Designing a minibinder against a homeodomain phBC6A51-type protein

The surface covered by the binder was a long, mostly helical face on a homeodomain phBC6A51-type domain-containing protein from Kiritimatiellales. Leucines, isoleucines and methionines ran along it, flanked by charged and polar side chains. The 90-residue binder lay against it with its first and third helices.

Target sequence: METGQSKKTNLTPRQERLLVELVKTPDIQAAAKAAEVGRTTVYRWLEQPEFAAELDRCRNQAMNEALCNIKSLSSKAVQVMQELLDSENHSVRRMVCKDVLRHALQLREMEEIEQRLSRIEREMEKLNPGGRS

Starting binder: SGNGEWKREMLRAQKLAFRNIMSTFAGLSQIAADNPGVPSEIYDRQASRVASVSNRMDFDDLDAIERRRNLLSELLDILAEFVPELRAAL

A model of the two together, with the target as the first chain:
């Protein structure tokens, strides 16, 4: 049996449940309530390096998933536009094209924000390479 | 409509981006706090700028995609200035 030790975190199921809630909401008290964890315990776990590192990983994963969802919606919009290109209604075609272009721009801008943040994080790690993962 | 779904997904992504940016700012702030040679004026100025932008962030208006994006970009500008200031003081 392959153990989880090669990639295993030392997080308990309660800690993993809290991580899920902390990713869903920025409100620590709401996350604690949803995960059925006492507020003191949440702050104690937030101070643990391993828990903090896993929270950062989950938040980054959640951001990547949100961008993937937006990409999926953009792809659906393009498919609708392709179907409407044969429409005799010029105003409908123009409206769909405007929406697709606006969505593409907005997606590009969010990808740029994430890229900028990643560069800043890498520069921060150079200042204190052992402080956070 | 699909436009409403788009706006909700963008809001979610912008909330996550904001949270991640603020976490990075907390990390930079900790570096400043851990190093006595860093002038407190550097942290104080950058923290004041971050607070000013953060107070204008609006997650209740589903339509405010561009405004939120502009504010997120302002926060990133602040952090991008903070890093080399810390590097020079360290």
């Amino acid at each position: 049996m392959e153990t989880g030790q090669s990639k295993k975190t030392n997080l308990t199921p309660r800690q993993e449940r809290l991580l899920v809630e902390l990713v869903k909401t920025p409100d620590i008290q709401a996350a604690a309530k949803a995960a059925e964890v006492g507020r003191t315990t949440v702050y104690r776990w937030l101070e643990q390096p391993e828990f903090a590192a896993e929270l950062d990983r989950c938040r980054n994963q959640a951001m990547n998933e949100a961008l993937c969802n937006i990409k999926s919606l953009s792809s659906k919009a393009v498919q609708v536009m392709q179907e409407l290109l044969d429409s005799e209604n010029h105003s409908v075609r123009r409206m769909v094209c405007k929406d697709v272009l606006r969505h593409a721009l907005q997606l590009r801008e969010m990808e740029e924000i994430e890229q900028r943040l990643s560069r800043i994080e890498r520069e921060m790690e150079k200042l204190n390479p052992g402080g956070r993962s | 409509s699909g436009n409403g779904e788009w706006k909700r997904e963008m809001l979610r992504a912008q909330k996550l981006a904001f949270r991640n940016i603020m976490s990075t700012f907390a990390g930079l702030s900790q570096i400043a706090a851990d190093n006595p040679g860093v002038p407190s004026e550097i942290y104080d100025r950058q923290a004041s700028r971050v607070a000013s932008v953060s107070n204008r962030m609006d997650f209740d208006d589903l339509d405010a995609i561009e405004r939120r994006r502009n504010l997120l970009s302002e926060l990133l500008d602040i952090l991008a200035e903070f890093v080399p200031e810390l590097r020079a003081a360290l």

Every structure and every gain or loss of affinity described here is a computed prediction, not a measurement. Each design was made by mutating the best binder so far, called the working design, and was compared with it. Mutations always refer to the binder.

1. L76->K, in helix 3, sharply lowered predicted affinity. The leucine had rested against target I113, R116, L117 and I120, whereas the mutant could not be placed reliably on the target. A positive charge probably suited neither this hydrophobic patch nor the neighboring arginine. The starting binder remained the working design.

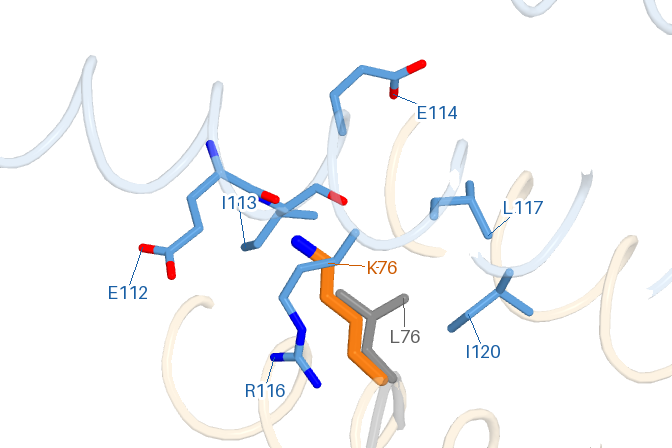
L76->K, with the variant laid onto the earlier pose near target I113, R116, L117 and I120; in close-ups the old side chain is gray, the new one orange and target residues blue. In every panel, a dashed line is a polar contact in that particular model; the text follows the consensus of the predictions, so the two can differ.

2. With G2->L in helix 1 and R69->M in helix 3, predicted affinity rose. The glycine had made no lasting contact, but leucine reached target A77. Methionine gave up the arginine's salt bridge to target E109 while lying against both E109 and M110. Added nonpolar contact may have outweighed the lost ion pair, though the two effects could not be separated. This became the working design.

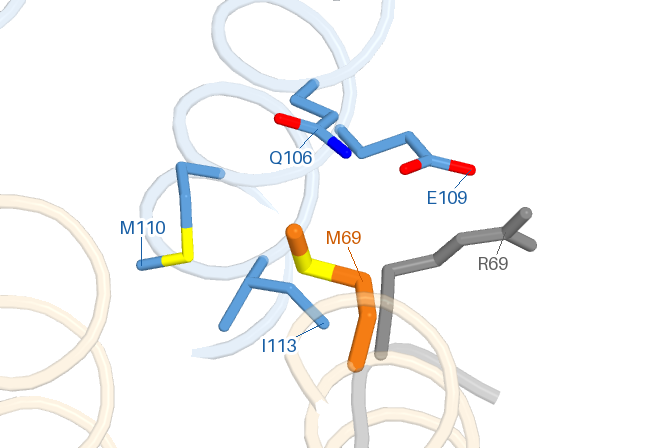
R69->M beside target Q106, E109, M110 and I113.

3. N3->D left predicted affinity essentially unchanged. The asparagine had hydrogen-bonded to target D99 and H103. Aspartate instead formed a salt bridge with target R102 but brought its negative charge close to D99, so gains and losses plausibly canceled. The mutation was not kept.

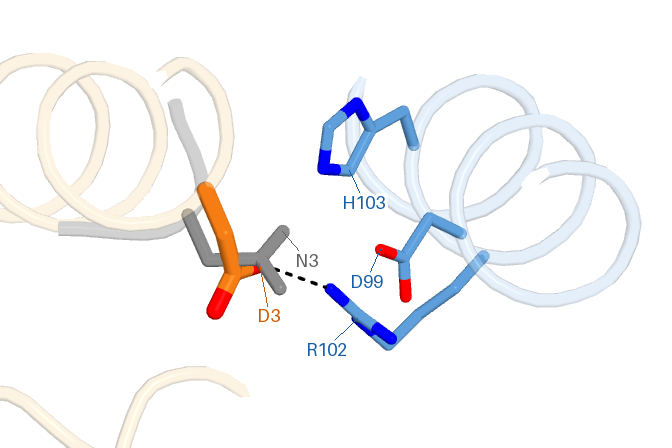
N3->D among target D99, R102 and H103.

4. Predicted affinity rose with S23->D, in helix 1. The serine's hydrogen bond to target R59 became a salt bridge. A carboxylate is a natural partner for arginine, and it may have been especially useful here because the binder's own R19 also lay near R59. The working design now included D23.

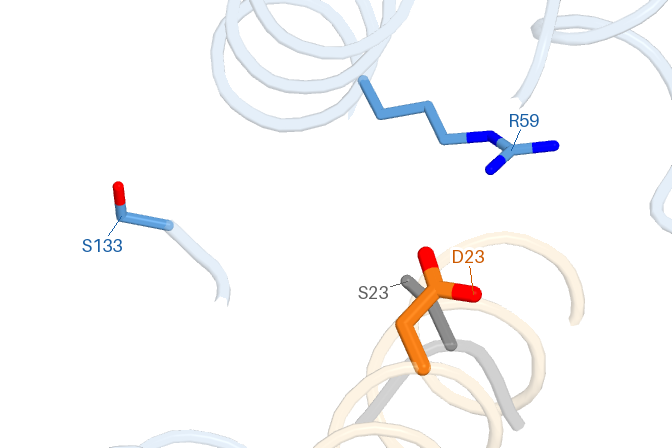
S23->D with target R59 and S133.

5. I65->Q, in helix 3, made no appreciable difference to predicted affinity. Isoleucine had leaned on target Q106, which glutamine only grazed. That nonpolar contact apparently contributed little, and the working design stayed as it was.

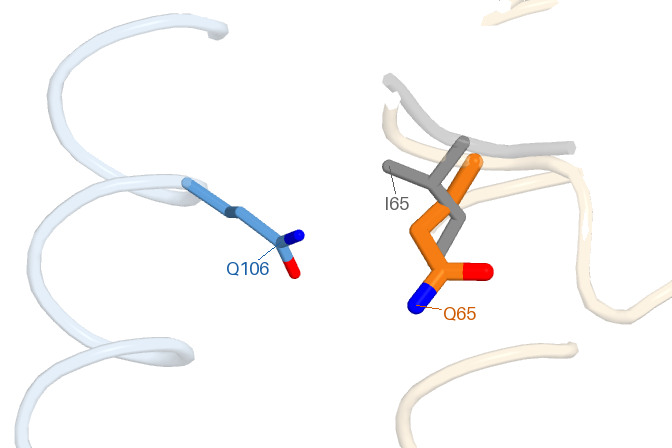
I65->Q next to target Q106.

6. The helix 1 mutations W6->L, L16->R and R19->D together caused a steep fall in predicted affinity. Tryptophan had covered target I70, L73, S74 and H103 and hydrogen-bonded to Q106, while leucine retained only L73 and H103. Arginine at 16 lost target R59 and M63, keeping A62. Aspartate at 19 removed a like-charge pairing with target R59, but also the packing against it. Thinner packing at all three sites was a likely cause, and the set was discarded.

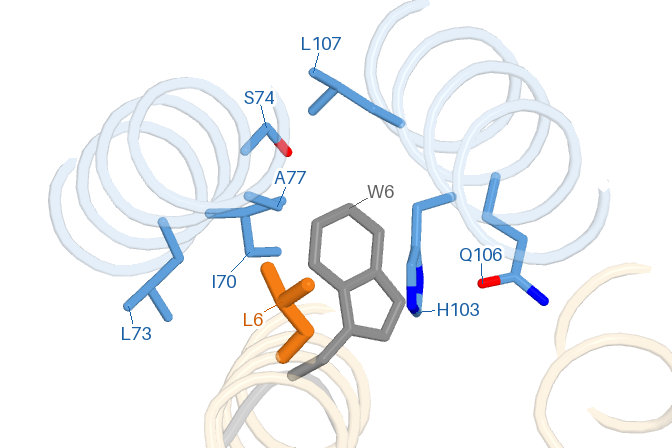
W6->L with target I70, L73, S74, H103 and Q106.

7. When N3->D, I65->Q and E66->Q were combined, predicted affinity rose. Binder D3 paired with target R102 and kept the hydrogen bond to H103, despite lying near D99. Q65 added a hydrogen bond to target Q106. Glutamine at 66 preserved the glutamate's bond to Q106 and replaced a like-charge approach to target E109 with another hydrogen bond. The first two mutations had each been neutral earlier, which suggested a benefit from removing that repulsion or from cooperation among the three. All were carried forward.

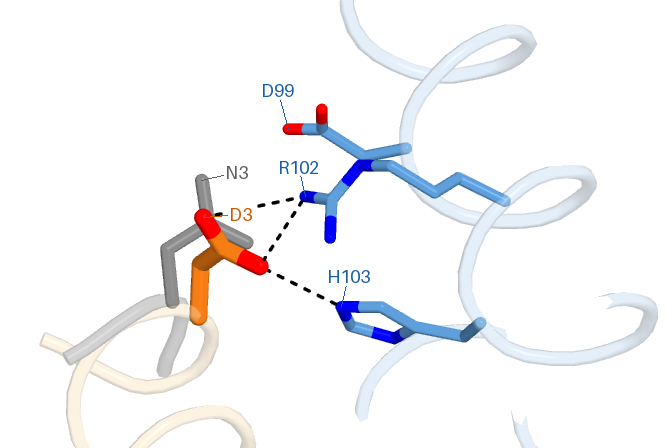
N3->D with target D99, R102 and H103.

8. W6->Q, R19->W and L76->Y produced a large fall in predicted affinity, and no dependable binding arrangement emerged. The mutations disturbed the tryptophan's seat around target I70 and H103, the arginine's hydrogen bond to the backbone of target P26, and the leucine's fit against target I113, L117 and I120. Any of these could have been responsible, and none of the mutations was retained.

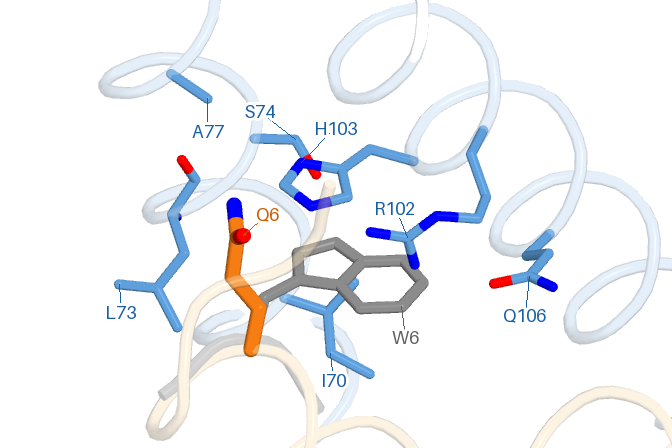
W6->Q, with the variant laid onto the earlier pose near target I70, L73, S74, H103 and Q106.

9. Predicted affinity dropped steeply with L16->S, A17->G and L72->W. Of the leucine's three target partners, R59, A62 and M63, serine kept only M63. Position 17 made only glancing contact before and after, although glycine tends to destabilize a helix. Tryptophan at 72 added target M110 to the existing contact with I113, evidently without rescuing the combination. The working design was unchanged.

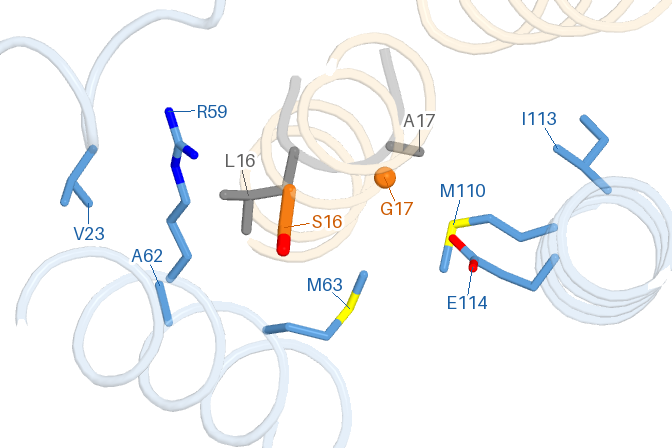
L16->S and A17->G near target R59, A62, M63 and E114.

10. S73->V and L90->K left predicted affinity about level. Valine exchanged the serine's hydrogen bond to target R116 for packing against I113. At the binder's C-terminus, lysine hydrogen-bonded to the backbone of target L127, where leucine had made nonpolar contact. Each site seemed to trade one modest interaction for another, and neither mutation was adopted.

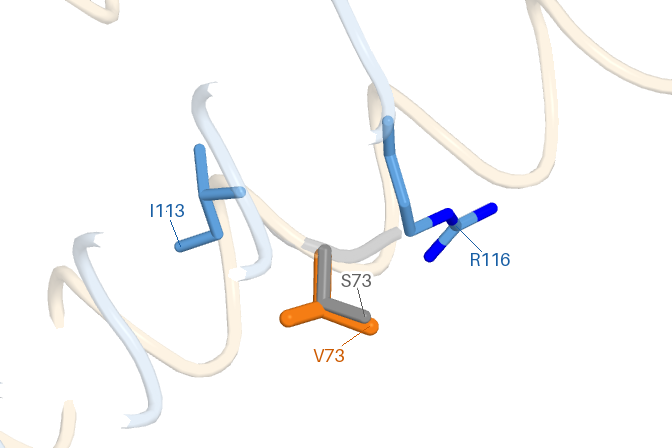
S73->V beside target I113 and R116.

11. After M10->S and G27->M, both in helix 1, predicted affinity fell sharply. Methionine at 10 had spanned target I70, Q106 and M110, whereas serine scarcely reached I70. The new methionine at 27 settled against target M124, which glycine had only brushed. The space left at position 10 offered the likelier explanation, though it was not tested alone. Both mutations were dropped.

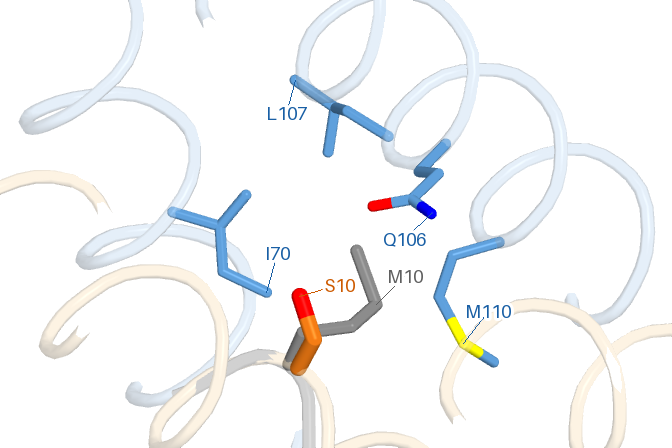
M10->S with target I70, Q106, L107 and M110.

12. M10->I, L16->R and T24->V also lowered predicted affinity greatly. The shorter, branched isoleucine held target Q106 but lost I70 and M110, and arginine at 16 made no persistent contact. Valine kept the threonine's packing on target L117 and M124 and added E121. The losses suggested that position 10 needed reach as well as hydrophobicity, and that arginine was a poor replacement for leucine near target R59. The design was set aside.

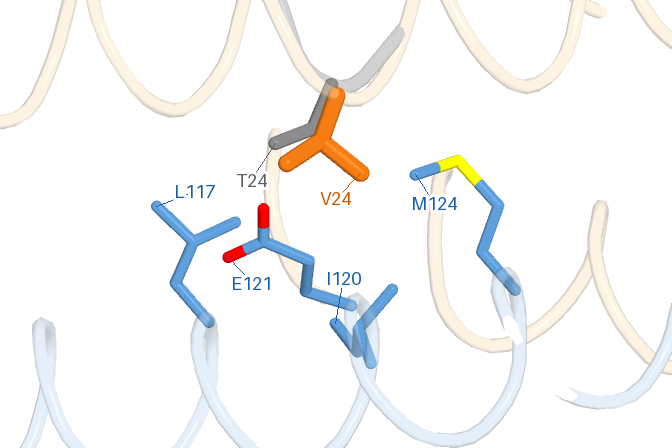
T24->V, with the old binder laid onto the new pose, near target L117, I120, E121 and M124.

13. Predicted affinity held steady with W6->F. Phenylalanine preserved packing on target I70, H103 and Q106, while giving up L73 and the hydrogen bond to S74. A smaller aromatic ring thus appeared sufficient, and the hydrogen bond dispensable. The working design kept its tryptophan.

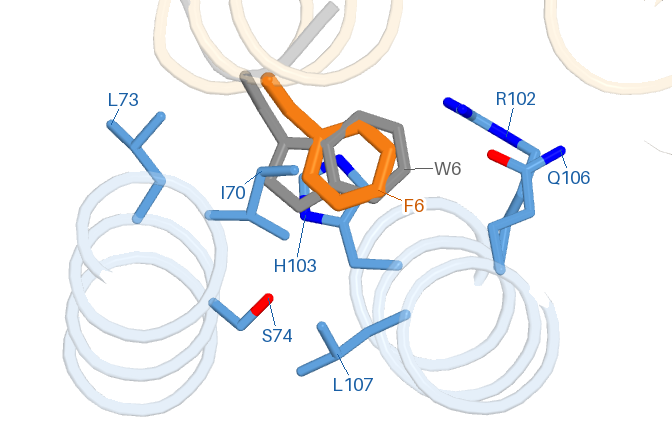
W6->F among target I70, L73, S74, H103 and Q106.

14. M22->Q together with the reversion Q65->I lowered predicted affinity. Neither residue at 22 made stable contact with the target, while isoleucine at 65 still touched target Q106 but could not hydrogen-bond to it. That bond may have mattered once Q66 was present, since the two residues at 65 had been equivalent in design 5. An indirect effect of M22->Q was also possible. The pair was not kept.

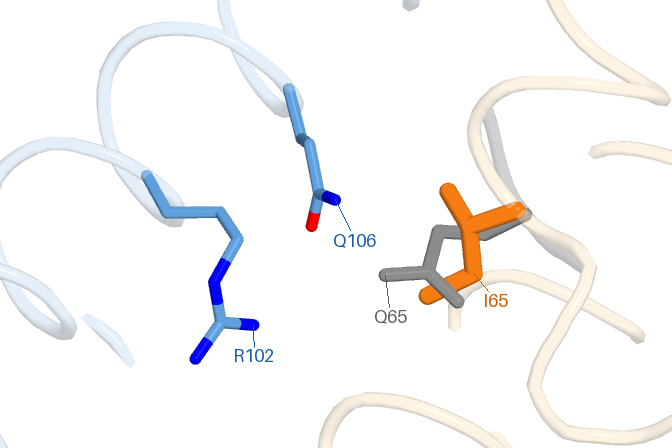
Q65->I near target R102 and Q106.

15. A large fall in predicted affinity followed L2->A and A13->V. Alanine at 2 lost the leucine's contacts with target L73, K76 and A77. Valine at 13 pressed against target M63, A66, L67 and M110, which alanine had only skimmed, and binder M10 lost contact with target Q106. The missing leucine, crowding at 13, or both could have explained the fall. Neither mutation went forward.

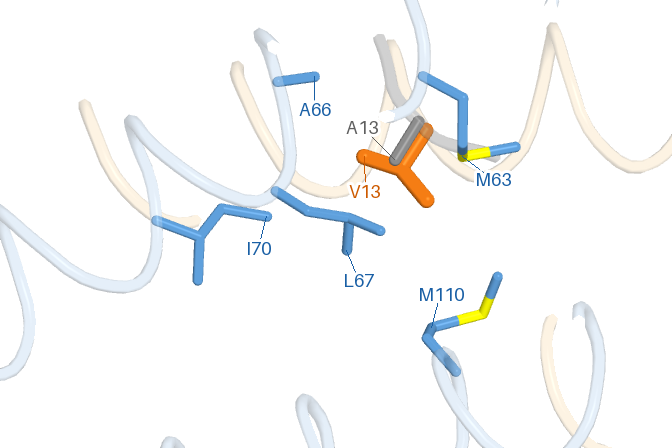
A13->V facing target M63, A66, L67, I70 and M110.

16. With Q14->L, I31->T and V83->F, predicted affinity fell steeply, and the binder had no trustworthy placement. Isoleucine at 31 had packed against target L127 and N128. Glutamine at 14 had been in slight contact with target M110, as had valine at 83 with target I120, E123 and L127. These earlier contacts did not identify the cause, and the design was abandoned.

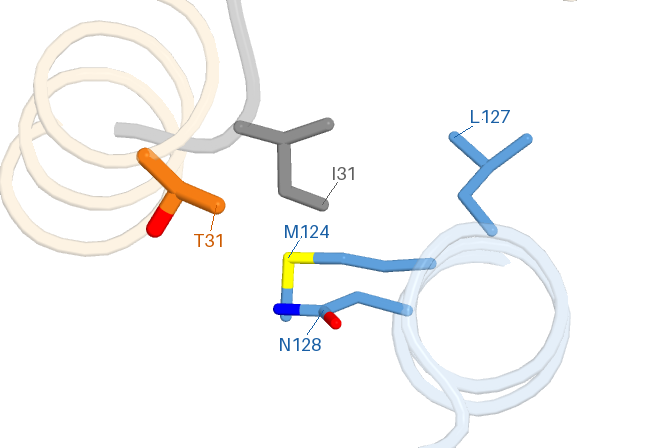
I31->T, with the variant laid onto the earlier pose near target M124, L127 and N128.

17. M69->Y lowered predicted affinity. Tyrosine kept target E109 and I113 and hydrogen-bonded to E112, but lost the methionine's contacts with Q106 and M110. Hydrogen bonds from binder Q65 to target Q106 and from binder Q66 to target E109 also disappeared. The rigid ring probably fitted less well than a flexible chain, so methionine stayed.

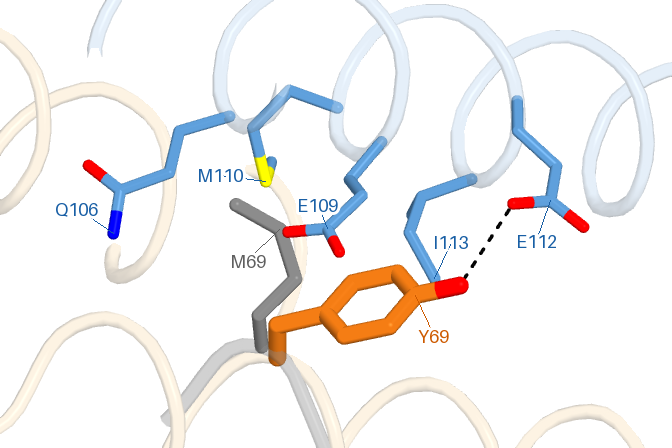
M69->Y with target Q106, E109, M110, E112 and I113.

18. Predicted affinity fell heavily with A13->F and Q14->H. Phenylalanine contacted target M63, A66, L67, I70, M110 and I113, while histidine lost the glutamine's faint contact with M110. Farther along helix 1, binder D3 and W6 lost their hydrogen bonds to target H103 and S74. As in design 15, a larger residue at 13 may have pushed the helix out of place despite touching more of the target. The pair was discarded.

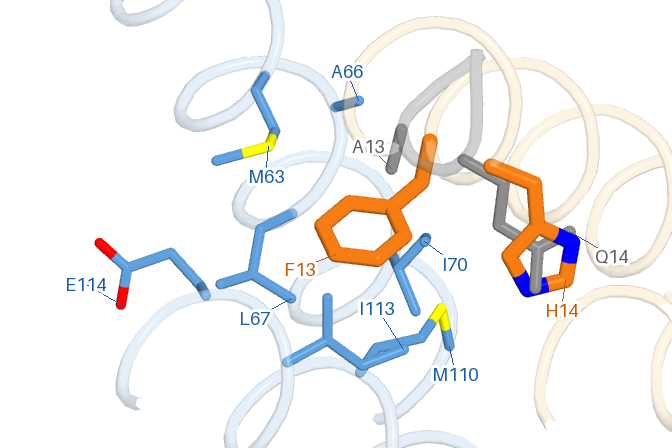
A13->F and Q14->H near target M63, A66, L67, I70, M110 and I113.

19. R87->V, in helix 3, had no clear effect on predicted affinity. Valine still packed against target L127, but the salt bridge to target E123 was gone. This ion pair near the end of the interface apparently added little, and the working design was retained.

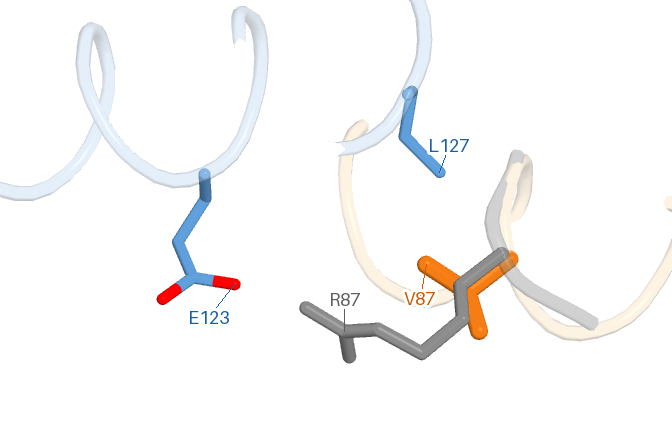
R87->V beside target E123 and L127.

Design 7 was the best overall, with a confidently modeled interface and a predicted affinity far above that of the starting binder. It carried G2->L, N3->D, S23->D, I65->Q, E66->Q and R69->M.

Final binder: SLDGEWKREMLRAQKLAFRNIMDTFAGLSQIAADNPGVPSEIYDRQASRVASVSNRMDFDDLDAQQRRMNLLSELLDILAEFVPELRAAL

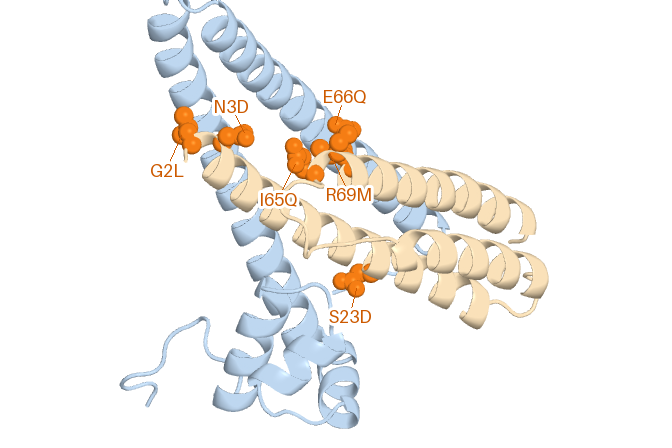
The final complex, with the target pale blue, the binder pale orange and the side chains that differ from the start as orange spheres.

The predictions favored well-fitted nonpolar side chains along both binder helices. Single mutations supported leucine over lysine at 76, against target I113, L117 and I120, and methionine over tyrosine at 69, against target M110. Either tryptophan or phenylalanine served at 6, near target I70 and H103. Evidence from combined mutations, and therefore less certain, favored leucine at 2 and 16, methionine at 10 and a small alanine at 13.

Among polar residues, the predictions favored aspartate at 23, opposite target R59. They also favored aspartate at 3, facing target R102, in combination with neutral glutamines at 65 and 66 beside target Q106 and E109. Binder positions 73, 87 and 90 appeared more tolerant. The changes to avoid, on this computed evidence, were charges in the hydrophobic patches, shorter side chains at 10 and 16, and extra bulk at 13.